# Designing a Minibinder Against a Cupredoxin-like Protein

The target is a cupredoxin-like domain-containing protein from Actinomycetes.

Target sequence: MALELAGSPWAASRVAQTVGFSGAPADVAAATVVGGQQMAVITARTGSYSPENVQVRSGVPTTLVVQSVGAQGCVRSFVIRGEQKVLPVHGETRVELGVLQPGRLDYACGMGMYTGVITIV

Starting binder sequence: DIARAFRRELKLFRENGLPPAELAGDFREMLLRRRREEGLSVEEVERLREDFDRELEDLAREGVPEDYLREARRIFNGILEEIKEEVRR

Co-folded model of the target and the binder:
């Protein structure tokens, strides 16, 4: 079953995402844009990447920051755009995505058990 | 294919100095997901054991040390046995 839910009710360069339990808000976060540079942040923990959906703007140089917080197991095997990185148990991993075209960019652990998406608008 | 996906992760973890035990929870969860979503018979668990043994033999041919593989086999066969007993109930 594909997740067919409408996207985030609101996602832009601001962190105005609700963490409530309506149908979408916990699933979507917005990137931050400062001085023409875009930064999107996800957290890797044992058993998950969160948020499951991060919205970014197209046309802006973009860095994905993966923050590891007690990450153990498959989540440490981070795969995006066919590249695999081994994440630390704690700390940051920066992935330079460059300037992105509108669309979606999926990421997953190496076994495909835990996933997420970057939505590019 | 569970066994092949797990083989790839074991090789990656070995190359980065990480023990097989770190993947034990994910292996168990993957099997439990398979059981919930598709069902899992005793025969399928035994086939997975055979497939996993074959993948470990391939890793040995690729140069993964035998002590690493012995540890992986011990841990993951233990998990397979636990799942097999749960399936029987």
């Amino acid at each position: 079953m594909a997740l067919e839910l409408a996207g985030s009710p609101w996602a832009a360069s601001r962190v105005a995402q609700t963490v409530g339990f309506s149908g979408a808000p916990a699933d979507v976060a917005a990137a931050t844009v400062v001085g023409g540079q875009q930064m999107a942040v996800i957290t890797a923990r044992t058993g998950s990447y969160s948020p499951e959906n991060v919205q970014v703007r197209s046309g802006v140089p973009t860095t994905l920051v993966v923050q590891s917080v007690g990450a153990q197991g498959c989540v440490r095997s981070f795969v995006i755009r066919g590249e695999q990185k081994v994440l630390p148990v704690h700390g940051e991993t920066r992935v330079e995505l460059g300037v992105l075209q509108p669309g979606r960019l999926d990421y997953a652990c190496g076994m495909g058990m835990y996933t997420g998406v970057i939505t590019i608008v | 294919d569970i066994a092949r996906a797990f083989r790839r992760e074991l090789k990656l973890f070995r190359e980065n100095g990480l023990p097989p035990a770190e993947l034990a929870g994910d292996f168990r969860e993957m099997l439990l997901r398979r059981r919930r979503e598709e069902g899992l018979s005793v025969e399928e668990v035994e086939r997975l054991r055979e497939d996993f043994d074959r993948e470990l033999e391939d890793l040995a041919r690729e140069g993964v040390p035998e002590d690493y593989l012995r540890e992986a086999r011990r841990i993951f066969n233990g998990i397979l046995e636990e799942i097999k007993e749960e399936v029987r109930r």

All structures and effects described here are computed, not measured, and may not reflect real binding.

## 1. F6V, E9K and L12K

In the starting binder, the initial template, these mutations lie in helix 1. Phe6 rests against the target's Met111, Glu9 hydrogen-bonds to its Ser77 and touches Gly110 and Met111, and Leu12 covers its Gln84 and Val86.

Engineered into the template, the mutations are predicted to loosen binding greatly. No reliable bound arrangement emerges, but the lysines may bring charge onto a largely uncharged surface.

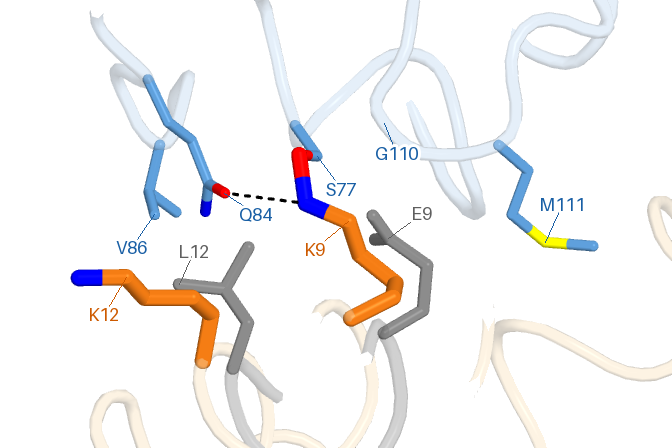
E9K and L12K near the target's Ser77, Val86 and Met111, with old side chains gray, new ones orange and target residues blue. Here and below, any dashes link polar atoms that lie close in one sampled model; the description keeps to bonds found in a majority of the models.

## 2. A5E, E22Q and D26A

Binder Ala5 grazes the target's Met111. In helix 2, Glu22 touches the target's Gln72, hydrogen-bonds to the Gly73 backbone and forms a salt bridge with Arg76. Asp26 hydrogen-bonds to the target's Tyr114 and Cys74 backbone, and contacts Met111 and Met113.

The variant shows much poorer predicted binding and cannot be placed with confidence. Glutamine cannot form a salt bridge, and alanine's side chain cannot hydrogen-bond, so lost polar anchoring is a likely cause.

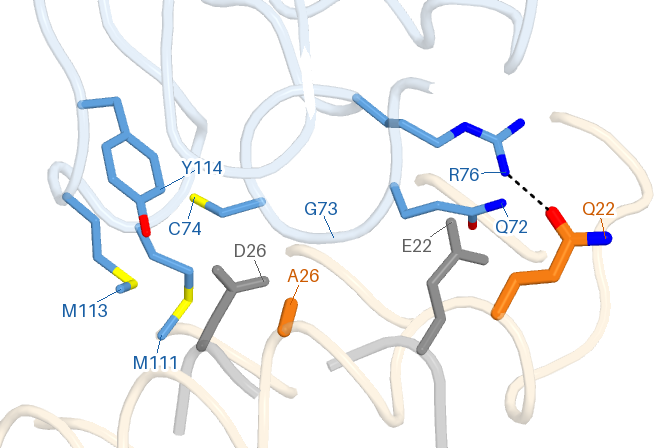
D26A and E22Q with the target's Gly73, Cys74, Arg76 and Tyr114.

## 3. E9M, E22S and D26R

These mutations replace the binder's acids facing the target's Ser77 (Glu9), Gly73 and Arg76 (Glu22), and Cys74 and Tyr114 (Asp26).

In the model, the variant looks like a far worse binder than the template, with no dependable position on the target. Serine is short and uncharged, while arginine is a long hydrogen-bond donor replacing a compact acceptor. Either could disrupt the polar contacts of helix 2.

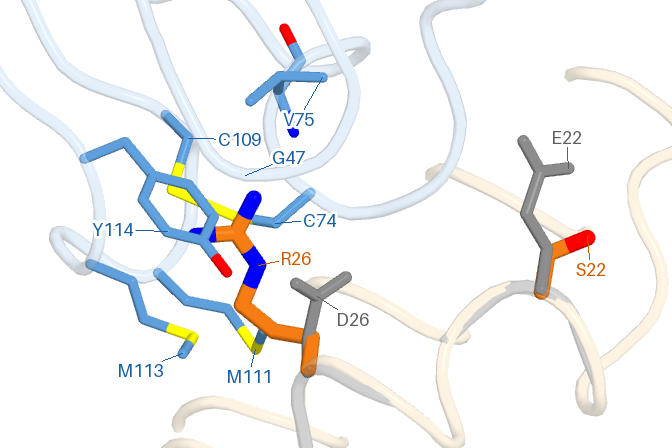
D26R and E22S laid onto the template's pose, near the target's Cys74, Met111 and Tyr114.

## 4. E9Q, L12P and N16I

Along binder helix 1, Glu9 bonds to the target's Ser77, Leu12 lies against its Gln84 and Val86, and Asn16 also meets Val86.

Carrying these mutations, the binder forms a predicted interaction far weaker than the template's. Gln9 and Ile16 preserve their predecessors' contacts, but Pro12 only brushes the target's Gln84. Proline is the main suspect, since it gives up leucine's packing and lacks the backbone NH that a helix needs.

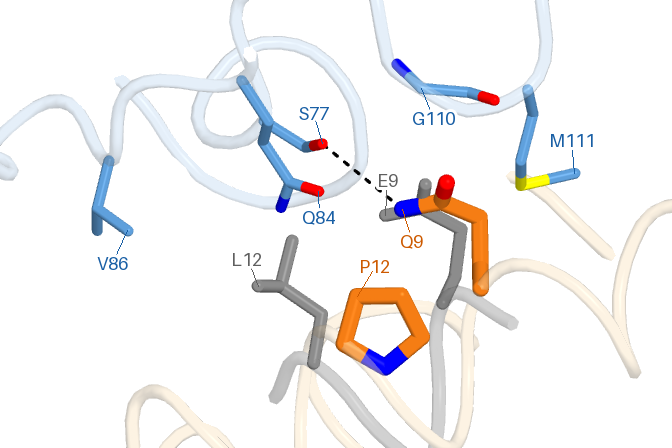
E9Q and L12P beside the target's Ser77, Gln84 and Val86.

## 5. L12V, L18F and E29R

Binder Leu12 contacts the target's Gln84 and Val86. Leu18, in the loop after helix 1, leans on the target's Arg76, and Glu29, in helix 2, on its Met113.

The change is predicted to be neutral for binding, and the template stays. Val12 loses the target's Val86, while the larger Phe18 reaches both Val86 and Arg76, possibly compensating. Arg29 trades its packing for a hydrogen bond to the target's Tyr114.

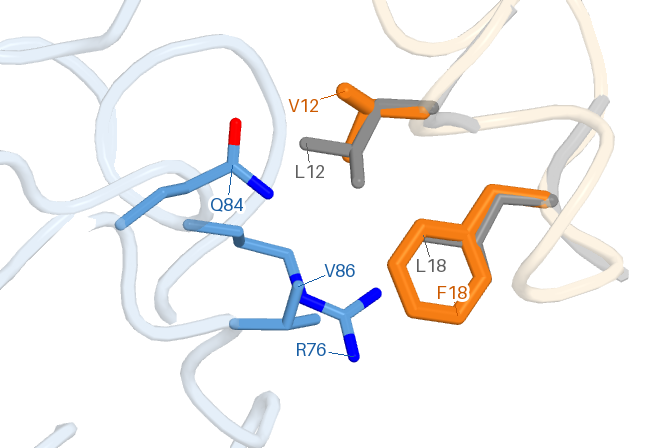
L12V and L18F near the target's Arg76, Gln84 and Val86, with the old binder laid onto the new pose.

## 6. F6L, E9V and E57R

Binder Phe6 contacts the target's Met111, and Glu9 meets its Ser77, Gly110 and Met111. Glu57, in helix 3, has no consistent target contact.

With these mutations in place, the binder is expected to bind better, and it becomes the template. Leu6 only skims the target's Met111, Val9 sits against Ser77 and Gly110 without a hydrogen bond, and Arg57 stays clear.

Binder Leu12 and Phe13 now also reach the target's Ser77, although Asp26 and Met30 lose Met111, and Arg33 loses its bond to the Met113 backbone. Smaller, nonpolar side chains may let helix 1 seat more snugly, but no single mutation can be credited.

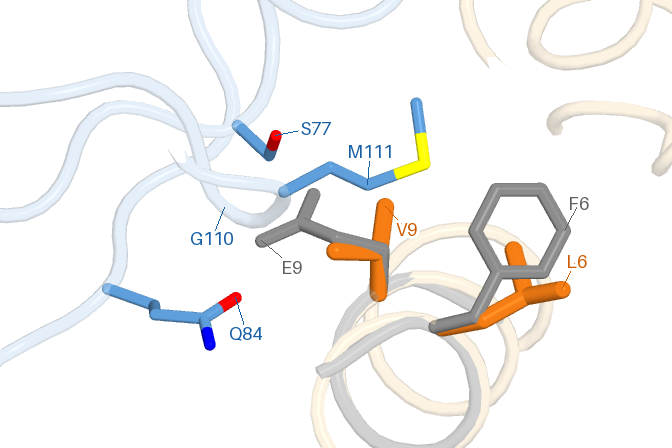
E9V and F6L near the target's Ser77, Gly110 and Met111, with the old binder laid onto the new pose.

## 7. E29R, E37D and E86I

Binder Glu29 lies against the target's Met113. Glu37 in helix 2 and Glu86 in helix 4 make no lasting target contact.

The mutations are predicted to preserve binding and are not carried forward. Arg29 still touches the target's Met113, probably because its aliphatic stem can stand in for glutamate's. Asp37 and Ile86 remain outside the interface.

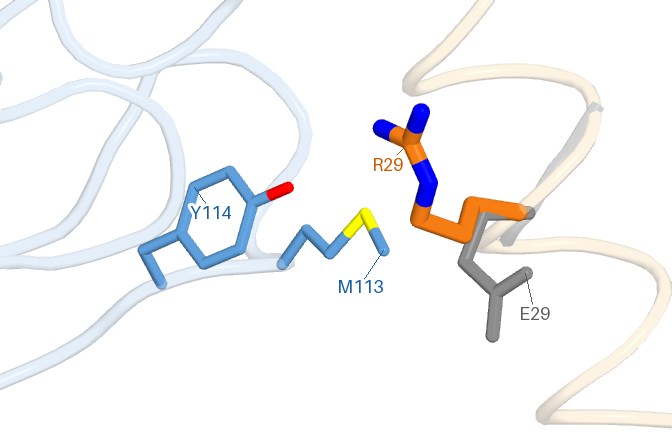
E29R beside the target's Met113 and Tyr114.

## 8. F13D, R33W and E38W

Binder Phe13, in helix 1, covers the target's Arg76 and Ser77. In helix 2, Arg33 lightly touches the target's Met113 and Tyr114, while Glu38 has no regular contact.

The variant shows much poorer modelled binding, and its placement is uncertain. Aspartate removes a broad hydrophobic surface and may bury a charge. Crowding by tryptophan could also contribute.

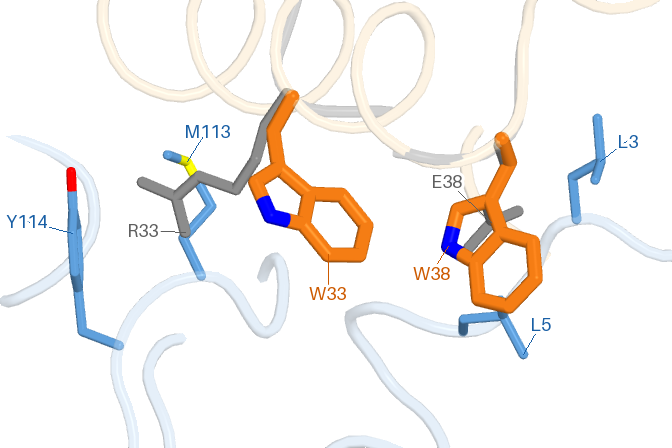
R33W and E38W laid onto the template's pose, with the target's Leu3, Leu5, Met113 and Tyr114.

## 9. L18V, M30L and E86I

Binder Leu18 rests on the target's Arg76, and Met30, in helix 2, on its Met113. Binder Glu86 is outside the interface.

The variant looks like a better binder in the prediction and becomes the template. Leu30 contacts both Met111 and Met113 of the target, Val18 grazes its Arg76 and Val86, and Ile86 stays clear. Binder Arg33 regains its bond to the target's Met113 backbone, Leu12 exchanges Ser77 for Lys85, and Phe13 reaches Val86.

Leucine, branched and less flexible than methionine, may fit the target's methionine patch better. E86I appeared in the neutral variant 7, which points toward the other mutations without separating them.

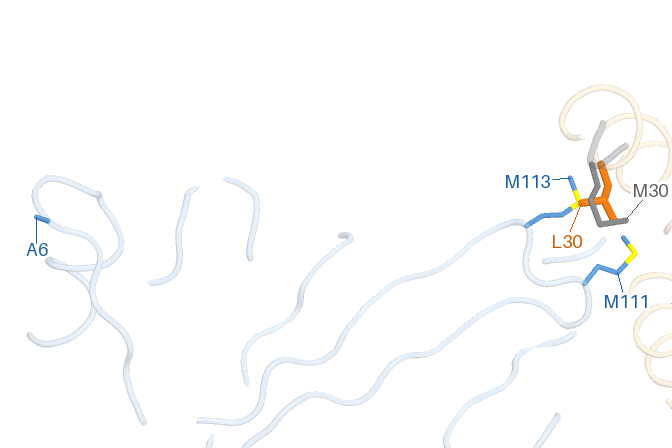
M30L with the target's Ala6, Met111 and Met113.

## 10. R14S, E29R and I83V

Binder Glu29 contacts the target's Met113. Arg14 in helix 1 and Ile83 in helix 4 have no persistent target contacts.

Carrying these mutations, the binder forms a predicted interaction that roughly matches the template's, so the template stands. Arg29 merely brushes the target's Met113 and Tyr114, and Ser14 and Val83 stay clear. Binder Arg33 gains packing on the target's Met113, perhaps offsetting what Asp26 and Leu30 lose on the methionines.

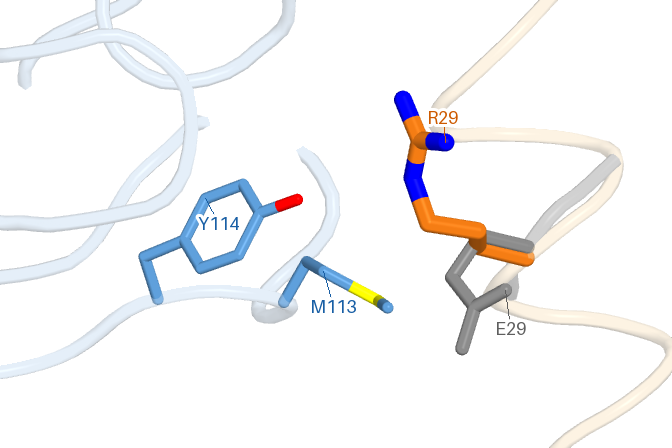
E29R with the target's Met113 and Tyr114.

## 11. E29R, E66P and R89Q

The binder's Glu29 touches the target's Met113, whereas Glu66 in helix 4 and the terminal Arg89 do not engage the target.

The computed effect on binding is neutral, and the template is retained. Arg29 keeps the contact, while Pro66 and Gln89 make none. Binder Phe27 and Arg33 pick up methionine contacts that Leu30 and Asp26 give up. Unlike Pro12, this proline lies outside the interface near the start of a helix, where proline is often tolerated.

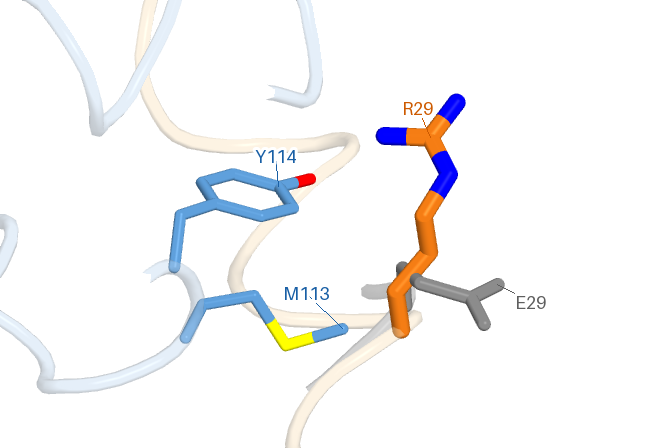
E29R next to the target's Met113 and Tyr114.

## 12. E22W, D26W and L30Y

On one face of binder helix 2, Glu22 bonds to the target's Gly73 and Arg76, Asp26 bonds to its Cys74 and Tyr114, and Leu30 covers its Met111 and Met113.

With these mutations in place, the binder is expected to bind far worse, and no convincing complex is obtained. The aromatic rings eliminate both carboxylates and are probably too bulky for this closely fitted face.

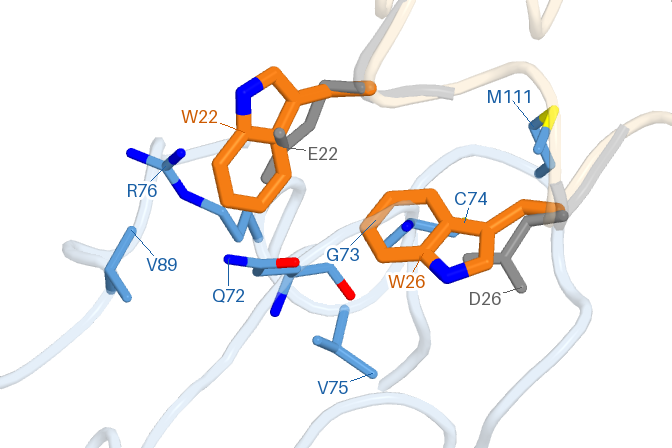
D26W and E22W laid onto the template's pose, near the target's Gly73, Cys74, Arg76 and Met111.

## 13. E29R, F52V and R88A

Binder Glu29 sits against the target's Met113. Phe52 in helix 3 and Arg88 in helix 4 lack steady target contacts.

The mutations are predicted to leave binding about the same and are set aside. Arg29 skims the target's Met113 and Tyr114, while Val52 and Ala88 remain apart from the target. Binder Phe27 gains the target's Met111, and Arg33 takes over from Asp26 in packing on Met113, apparently an even exchange.

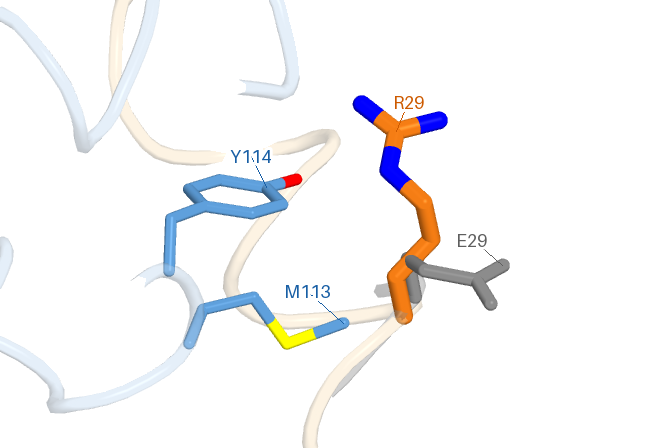
E29R near the target's Met113 and Tyr114.

## 14. E29R, E81A and R89Q

Here the binder's Glu29, which touches the target's Met113, changes together with Glu81 in helix 4 and Arg89, both outside the interface.

The variant shows essentially unchanged predicted binding, so the template remains. Arg29 holds on to the target's Met113, Ala81 and Gln89 add no contacts, and neighboring packing shifts as in variant 11. Every variant containing E29R has been neutral, suggesting that charge at this position matters little.

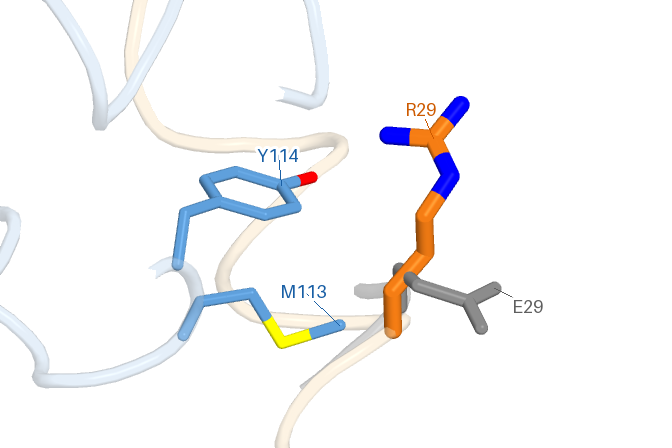
E29R alongside the target's Met113 and Tyr114.

## 15. N16D, D26F and L30M

Binder Asn16 touches the target's Val86, Asp26 hydrogen-bonds to its Tyr114 and Cys74 backbone, and Leu30 spans its Met111 and Met113.

As modelled, the variant looks like a much worse binder than the template. Asp16 keeps the target's Val86, and Phe26 lies against Cys74, Met111, Met113 and Tyr114 but forms no hydrogen bonds. Met30 retains only the target's Met111, and Arg33 loses its bond to Met113.

Helix 1 also gains contacts with the target's Met111, yet extra packing seems unable to replace aspartate's hydrogen bonds. The accompanying mutations may share the cost.

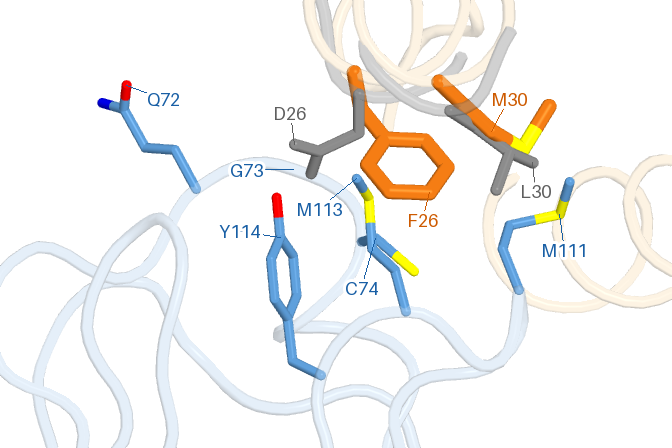
D26F and L30M with the target's Cys74, Met111, Met113 and Tyr114.

## 16. E22F, L30M and R33H

Binder Glu22 bonds to the target's Arg76 and Gly73 backbone, Leu30 contacts its Met111 and Met113, and Arg33 bonds to its Met113 backbone.

Carrying these mutations, the binder forms a far weaker predicted interaction than the template does. Phe22 only grazes the target's Gly73, Met30 keeps just Met113, and the shorter His33 has no stable contact. The lost salt bridge and backbone bonds probably matter most, since an earlier template with Met30 held its pose well.

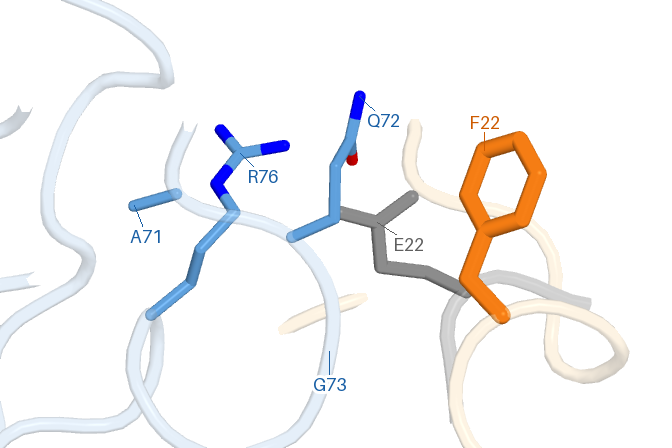
E22F near the target's Ala71, Gln72, Gly73 and Arg76.

## 17. L6F, V9E and L30A

Binder Leu6 brushes the target's Met111, Val9 rests on its Ser77 and Gly110, and Leu30 covers its Met111 and Met113. L6F and V9E restore the starting residues.

The change is predicted to be strongly destabilizing for binding and is not kept. Phe6 and Glu9 recover their original contacts, including the hydrogen bond to the target's Ser77. However, binder Phe13 slips from the target's Arg76 and Ser77 toward Gly73, Leu12 loses Lys85, and Ala30 reaches only Met113. The larger residues may unseat helix 1, while alanine probably leaves the methionine patch underfilled.

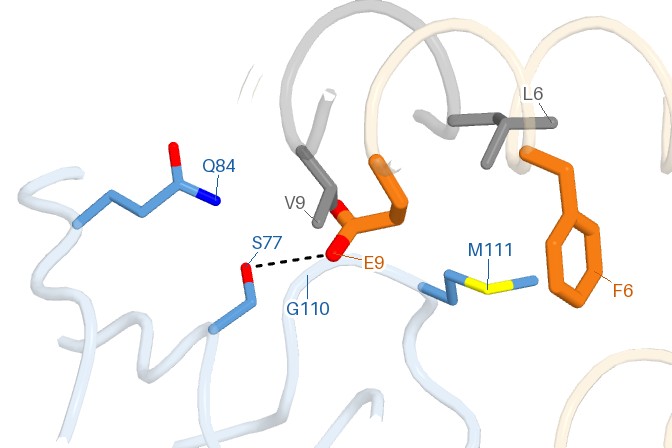
V9E and L6F near the target's Ser77, Gly110 and Met111.

## What the target wants from a binder

The best design is variant 9, which carries F6L, E9V, L18V, M30L, E57R and E86I. Its modelled interface is confident, and it is predicted to bind far better than the starting design.

Final binder sequence: DIARALRRVLKLFRENGVPPAELAGDFRELLLRRRREEGLSVEEVERLREDFDRELRDLAREGVPEDYLREARRIFNGILEEIKEIVRR

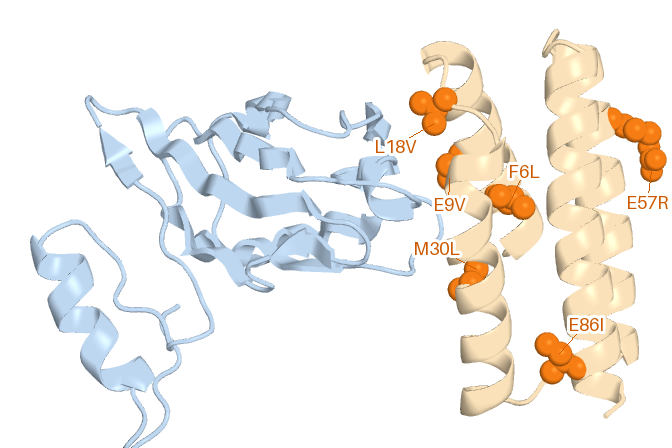
The final complex, with the target pale blue, the binder pale orange and side chains that differ from the start as orange spheres.

In binder helix 2, the predictions favor glutamate at 22 for the target's Arg76 and Gly73 backbone, and aspartate at 26 for its Tyr114 and Cys74 backbone. Every variant replacing either acid fares far worse, although always alongside other mutations. Leucine at 30 suits the target's Met111 and Met113, and arginine at 33 reaches its Met113 backbone. Position 29 accepts glutamate or arginine.

In binder helix 1, the predictions favor nonpolar packing. Leu6 and the compact Val9 together appear to let Leu12 and Phe13 settle on the target's Arg76, Ser77 and Gln84 to Val86, with binder Asn16 also touching Val86.

They argue against lysine or proline at binder position 12, aspartate at 13, aromatic rings at 22 or 26, and alanine at 30. Added bulk does not appear to compensate for lost polar contacts on this target.